# Shaping a minibinder against a bacterial cytoplasmic protein

The target is a cytoplasmic protein from bacteria, or possibly one domain of it. Its site combines a helical stretch from Phe84 to Gln103, strand residues such as Leu59 and Leu66, and neighbouring loops.

Target sequence: MPDSAESQQIDFTVDKDNLYREESVTDLKVASIRCMTPVKADGSEDPSRSRIYYGSTQLMTPEGPLPIQSQLSATSLQEAMEEFPGAMKKALDQTIDRLKQMQQQEQQQQPQQPKQGGSRIYTPYE

Starting binder, 64 residues: SLFDLLLNMSPEEQAEFMLQLYRRIGMSREEILEIFREMYEEGSDEQRRKVEAGRREFLRRARQ

Backbone model:
Amino acid sequence: MPDSAESQQIDFTVDKDNLYREESVTDLKVASIRCMTPVKADGSEDPSRSRIYYGSTQLMTPEGPLPIQSQLSATSLQEAMEEFPGAMKKALDQTIDRLKQMQQQEQQQQPQQPKQGGSRIYTPYE
Amino acid sequence: SLFDLLLNMSPEEQAEFMLQLYRRIGMSREEILEIFREMYEEGSDEQRRKVEAGRREFLRRARQ
Repeated sequence: MPDSAESQQIDFTVDKDNLYREESVTDLKVASIRCMTPVKADGSEDPSRSRIYYGSTQLMTPEGPLPIQSQLSATSLQEAMEEFPGAMKKALDQTIDRLKQMQQQEQQQQPQQPKQGGSRIYTPYE
Repeated sequence: SLFDLLLNMSPEEQAEFMLQLYRRIGMSREEILEIFREMYEEGSDEQRRKVEAGRREFLRRARQ
């Protein structure tokens, strides 16, 4: 083993002021909605903070499922379900728009190739 | 990327993917045809033939 690798000192301390209870619901077809309910360190709900909702879906491709996801602005599960179709469409449109921008830039030719591997066009999920 | 994935699909696979967008996600036909147009603009000659076949297959199935 190498000696003292001064690698990252990852801080594993739990942030007890930023705890959430995470729950997921799904219709077993198109929707997965994740609800983050704020809690205090003793596990009771923290009414001073708002719930956070995330929506996700998967599109089937020959290479496997393609996740599409978005944070929702909803503050209740009912609102999250109503917002979900539009949020997924918007998330997909944004991914397509990023692809259009990147392909148009490649079409302009670059005599030098400084392209360093950057971030992906879309993230799989979380 | 998603665009590379789409361009490498067969016409039948493209139509199936676009039908998911149409029927499950609720994108309009016009929005989907715009995606096909952009795929056509960016594709090689071989990819362009596949995209046109995929678009025809999507339109045929979307009418049903």

All structures and effects on binding here are computed by a model, not measured. Each trial alters the incumbent, the best design so far. The starting design has no dependable predicted pose.

## Trial 1

Do L2F and L5Y undermine the starting design's predicted binding?

Yes, they weaken it. Both put aromatic rings in place of leucines in the binder's first helix. Neither design docks convincingly, so contacts cannot explain the decline, and both changes are dropped.

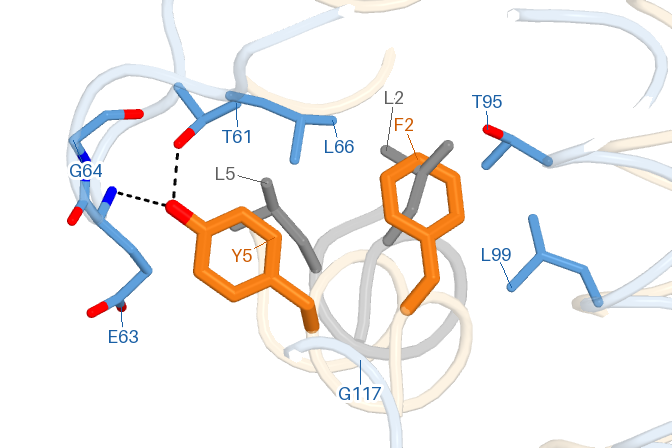
L2F and L5Y with target Thr61, Glu63 and Leu66, showing old side chains in gray, new ones in orange and target residues in blue. Only one of the repeated predictions is pictured each time, with dashes for its possible hydrogen bonds; the text follows the consensus of the predictions, so the two can differ.

## Trial 2

Is the F3M, E34R variant predicted to be the better binder?

Yes, and it becomes the incumbent. A credible pose emerges, with Met3 grazing the target's Ile96 and Leu99, and Arg34, in the third helix, forming a salt bridge to its Asp93. Reversing the charge plausibly suits this acidic spot, though either change could be responsible.

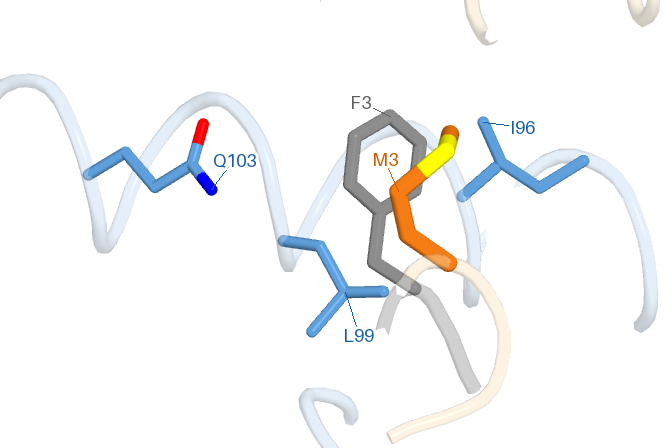
F3M with target Ile96, Leu99 and Gln103.

## Trial 3

Is the predicted effect of L5Q and Q20N enhancing, neutral or detrimental?

Strongly detrimental, so neither is kept. Leu5 rests against the target's Thr61 and Glu63, while Gln20, in the second helix, lies on its Leu59 and Met60 and hydrogen-bonds to the Met60 backbone. The variant has no reliable pose. Glutamine offers less nonpolar surface than leucine, and the shorter asparagine may not reach that backbone.

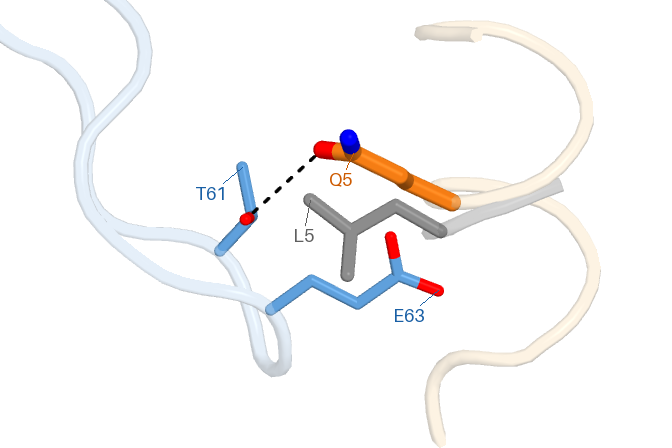
L5Q with target Thr61 and Glu63.

## Trial 4

Before I25L goes on an order sheet, is it expected to hurt binding?

No, it is predicted to help, and it is adopted. Both side chains sit against the target's Thr57 and Leu59 from the second helix, so the contacts do not explain the gain. Leucine branches farther from the backbone and may fit the helix more comfortably.

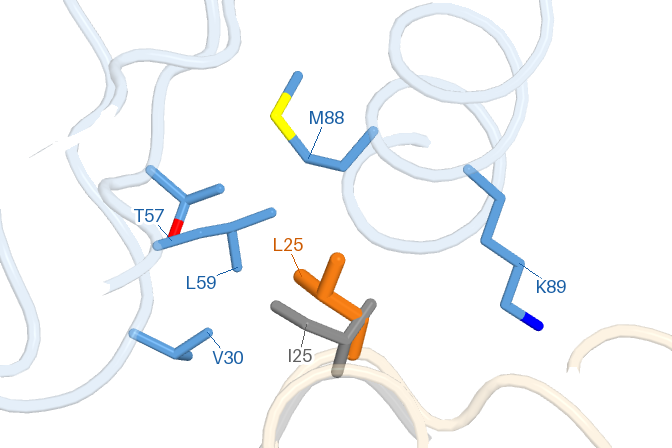
I25L with target Thr57, Leu59 and Met88.

## Trial 5

Do L19E and L21P undermine what the incumbent does well?

No, they improve predicted binding, and both carry forward. Position 19 has no lasting target contact either way. Leu21 touches the target's Leu59 and Leu92, whereas Pro21 keeps only Leu92, and the binder's Arg24 gains the target's Val30. Proline usually disrupts helices, but here it might help reposition the second one.

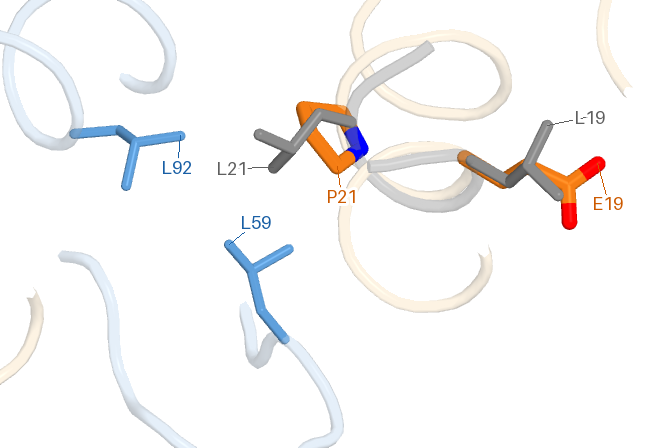
L21P and L19E with target Leu59 and Leu92.

## Trial 6

Is the S1Q, L25I variant predicted to be the better binder?

No, it is predicted to be far worse, and the incumbent stays. Ser1, at the binder's tip, meets the target's Leu99, and Leu25 now lies against its Met88. The variant no longer docks convincingly. Trial 4 also favors leucine over isoleucine, but S1Q may share the blame.

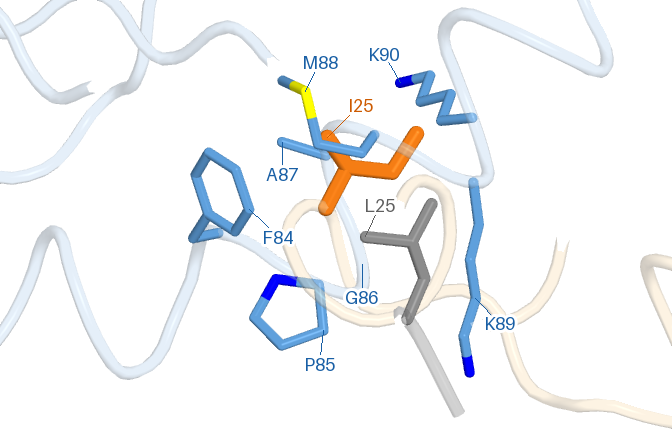
L25I, laid onto the earlier design's pose, with target Phe84, Met88 and Lys89.

## Trial 7

Are D4Y and P21A expected to enhance affinity, leave it alone or reduce it?

They reduce predicted affinity and are discarded. Asp4, in the first helix, skims the target's Gln103, while Tyr4 finds no lasting partner. Ala21 only brushes the target's Leu92, where proline's ring sits snugly. That looser fit may matter, even though the binder's Leu25 gains the target's Leu59.

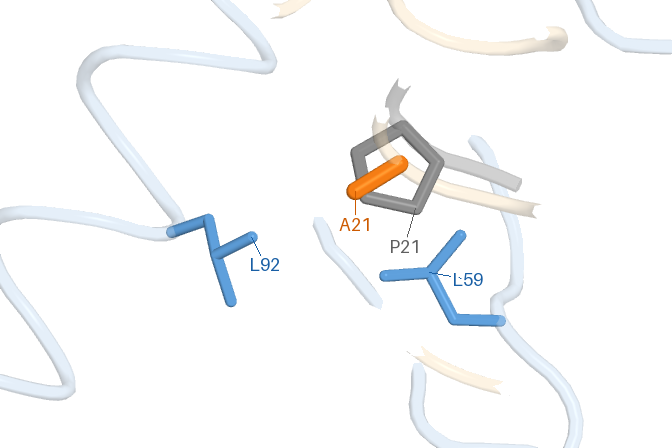
P21A with target Leu59 and Leu92.

## Trial 8

Would ordering E42M mean accepting weaker predicted binding?

No, it is essentially neutral, and the incumbent stays. Glu42, in the third helix, rests on the target's Lys100, and methionine adds Gln103. The broader contact may merely make up for removing a negative charge beside a lysine.

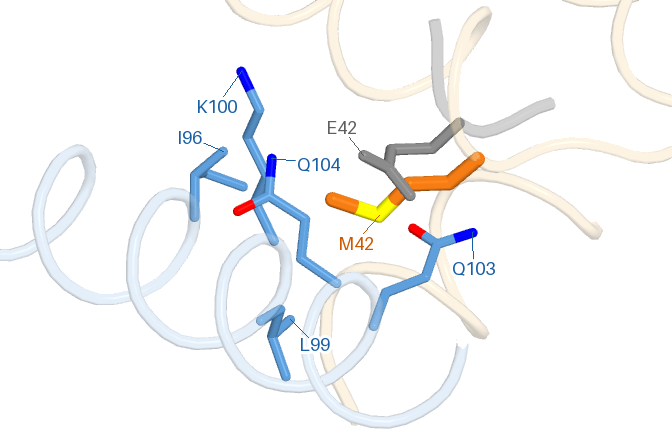
E42M with target Lys100 and Gln103.

## Trial 9

Does L2I undermine the incumbent's modelled hold on the target?

No, it keeps pace, though it is not adopted. Both residues nestle against the target's Leu66, Thr95 and Ile96. This largely nonpolar patch seems to accept either branched shape.

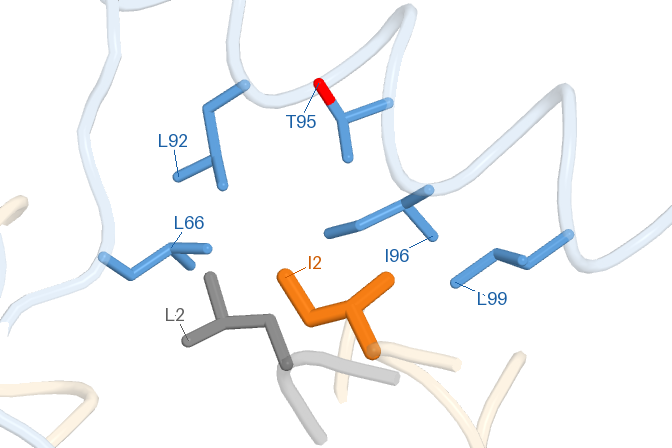
L2I with target Leu66, Thr95 and Ile96.

## Trial 10

Is the L33D, E38I variant predicted to bind better?

Yes, and it takes over as incumbent. In the third helix, position 33 stays clear of the target, while Glu38 sits near the like-charged target Asp97. Ile38 instead lies against the target's Ile96 and Lys100, and the binder's Leu2 gains its Leu99. Trading repulsion for nonpolar contact is a likely explanation, although L33D is not tested separately.

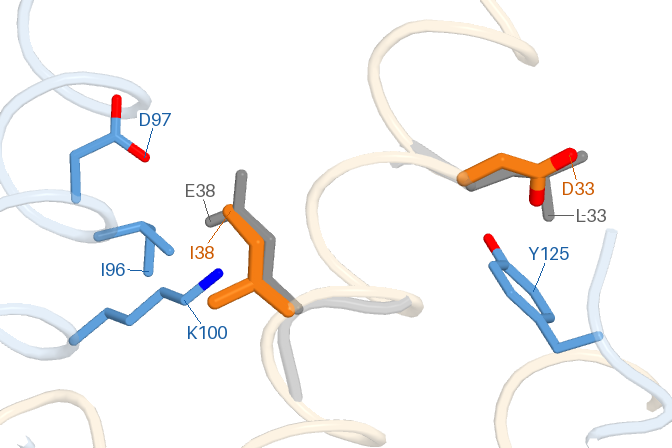
E38I and L33D, with the old binder laid onto the new pose, beside target Ile96, Asp97 and Lys100.

## Trial 11

How do I35V and F36H rate for predicted affinity: enhancing, neutral or detrimental?

Severely detrimental, and both are rejected. Ile35 presses on the target's Leu92 and Ile96, Phe36 has no consistent target contact, and the variant lacks a trustworthy pose. The smaller valine may leave a gap, or the polar histidine may disturb the binder's own fold.

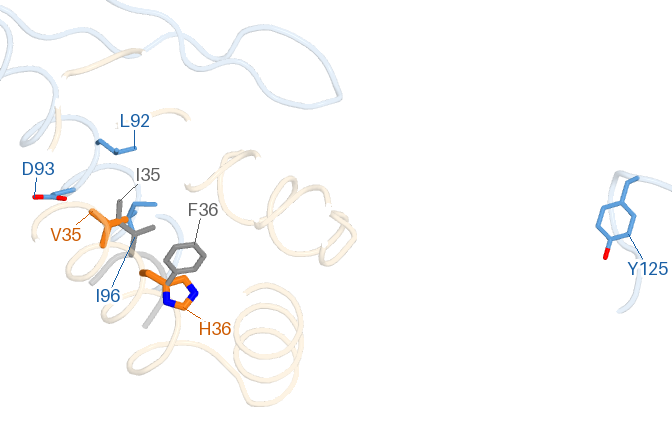
I35V and F36H with target Leu92 and Ile96.

## Trial 12

Before E52L is ordered, is it predicted to hurt binding?

No, it makes little difference and is left out. Glu52, in the fourth helix, has no regular partner on the target. Leu52 reaches the target's Tyr125, as does the binder's Tyr40. That tyrosine lies near the chain's end and may be too mobile to offer much grip.

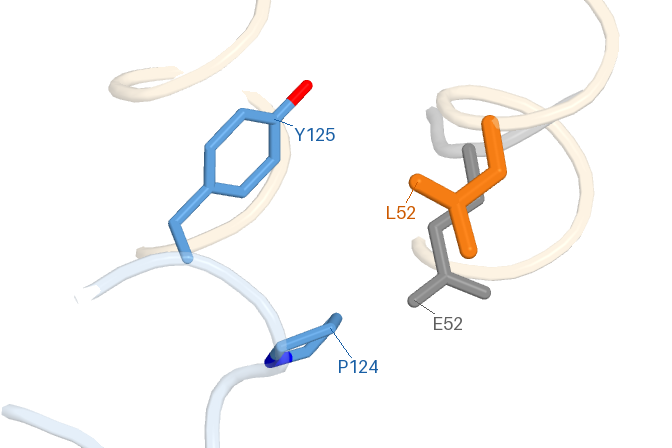
E52L with target Pro124 and Tyr125.

## Trial 13

Do I32V and E42M undermine the incumbent's predicted binding?

No, they build on it, and both are kept. Position 32, in the third helix, stays off the target. Glu42 now only grazes the target's Lys100, Gln103 and Gln104, whereas Met42 settles against Lys100 and Gln103. Since E42M alone is neutral in trial 8, the gain may reflect I32V, the pairing or the changed surroundings.

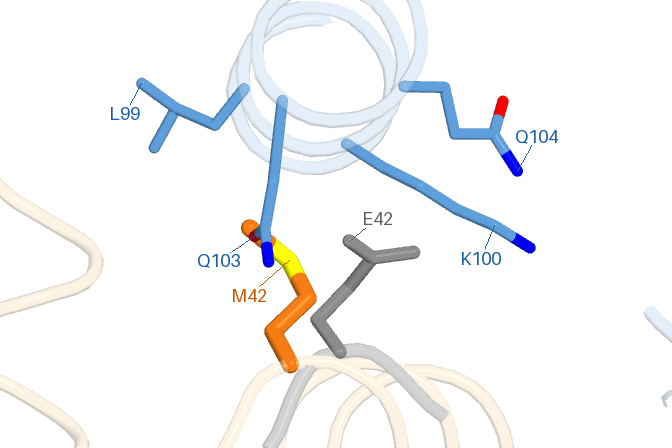
E42M with target Lys100, Gln103 and Gln104.

## Trial 14

Is the M3F, L25H variant predicted to be the stronger binder?

No, it is predicted to be much weaker, so the incumbent stays. Phe3 keeps methionine's target partners, Ile96 and Leu99, while His25 adds Thr57 and Phe84 to leucine's Met88. But the pose shifts, and the binder's Leu2, Ile35 and Met42 lose the target's Leu66, Leu92 and Lys100, respectively. Either rigid ring might push the binder out of place.

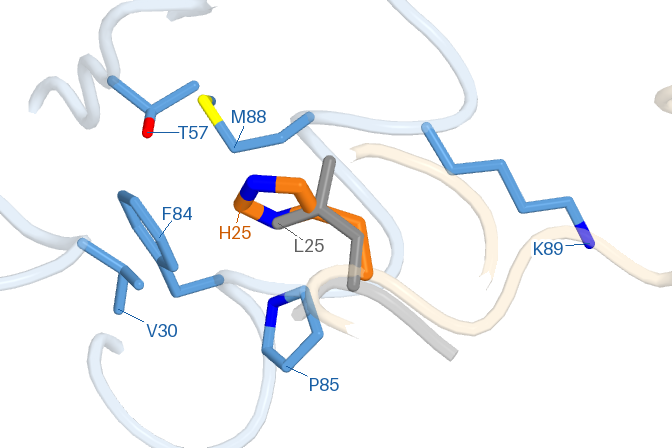
L25H with target Thr57, Phe84 and Met88.

## Trial 15

Do F17Y and I38R count as enhancing, neutral or detrimental in the predictions?

Heavily detrimental, and neither is retained. Phe17, in the second helix, covers the target's Leu59, Thr61 and Leu66, but Tyr17 loses Leu66. Arg38 keeps the target's Ile96, gives up its Lys100 and forms salt bridges with its Asp93 and Asp97. Meanwhile the binder's Arg34 loses its bridge to Asp97, and Leu2 trades the target's Leu99 for Thr95. The arginines may compete, or tyrosine's hydroxyl may fit poorly among nonpolar groups.

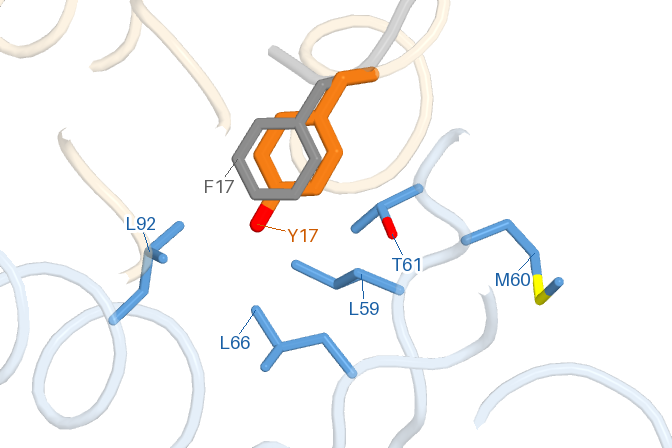
F17Y with target Leu59, Thr61 and Leu66.

## Trial 16

If I38V and E41G go on the order sheet, is binding expected to suffer?

No, the prediction is about level, and the incumbent stays. Val38 preserves isoleucine's contacts with the target's Ile96 and Lys100. Gly41 gives up glutamate's salt bridge to that lysine, suggesting the bridge is dispensable, unless valine compensates.

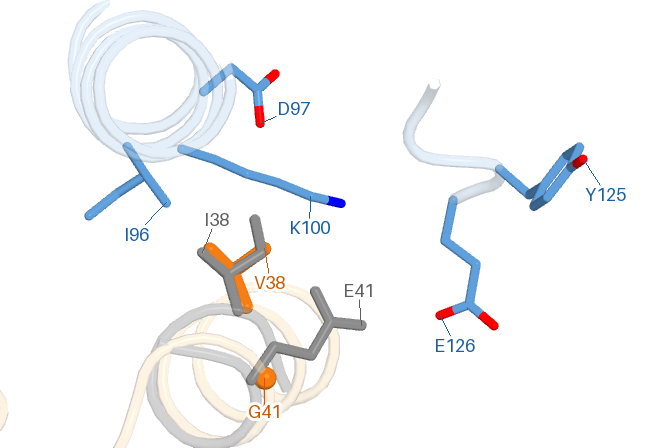
I38V and E41G with target Ile96 and Lys100.

## Trial 17

Does R34N undermine what the incumbent does well?

Yes, predicted binding weakens, and arginine stays. Arg34 forms salt bridges with the target's Asp93 and Asp97, while the shorter, uncharged asparagine makes no lasting contact. This lone change supports the value of a long, positive side chain here.

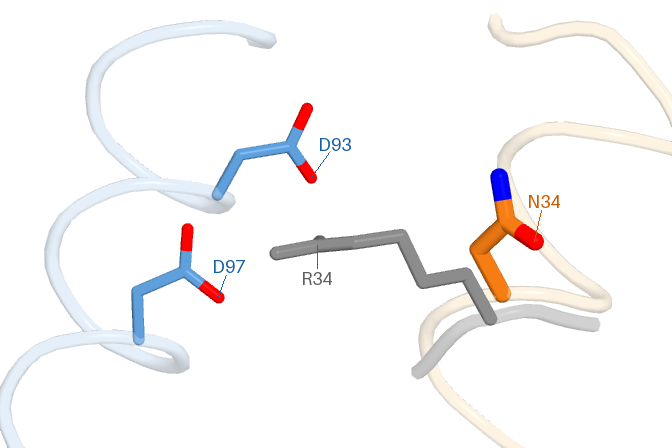
R34N with target Asp93 and Asp97.

## What does this target want from a binder?

The best design comes from trial 13 and carries F3M, L19E, L21P, I25L, I32V, L33D, E34R, E38I and E42M. It has a confidently modelled interface and far better predicted binding than the start.

Final binder: SLMDLLLNMSPEEQAEFMEQPYRRLGMSREEVDRIFRIMYEMGSDEQRRKVEAGRREFLRRARQ

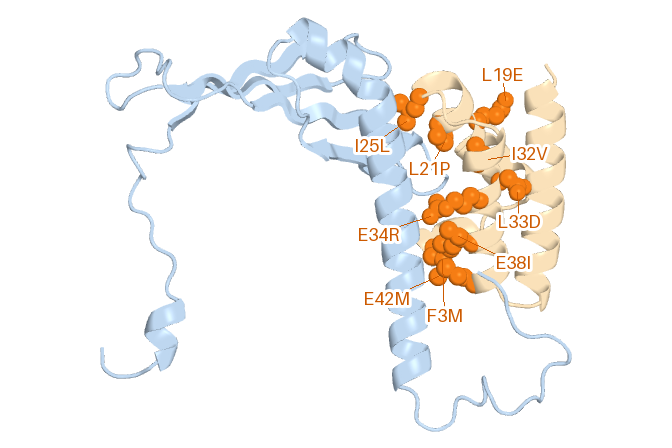
The final complex, with the target pale blue, the binder pale orange and side chains that differ from the start as orange spheres.

The predictions favor nonpolar side chains along the target's helix: binder Leu2 and Met3 at Leu99, Pro21 at Leu92, Leu25 at Met88, and Ile35 and Ile38 at Ile96. Across the target's strands and loop, they favor keeping binder Leu5 and Phe17 against Thr61, and Gln20 within reach of the Met60 backbone. Among charges, binder Arg34 facing Asp93 and Asp97 has the clearest support, while the bridge from binder Glu31 to Lys89 is untested.

Binder positions 2 and 38 appear to tolerate similar branched residues. The predictions argue against isoleucine at 25 and asparagine at 34. On the weaker evidence of paired changes, they also discourage either charge at 38, rings at 3 or 25, a hydroxyl at 17, polarity at 5 and shorter side chains at 20 or 35. Extra contact, as with the target's Tyr125, does not by itself improve predicted binding.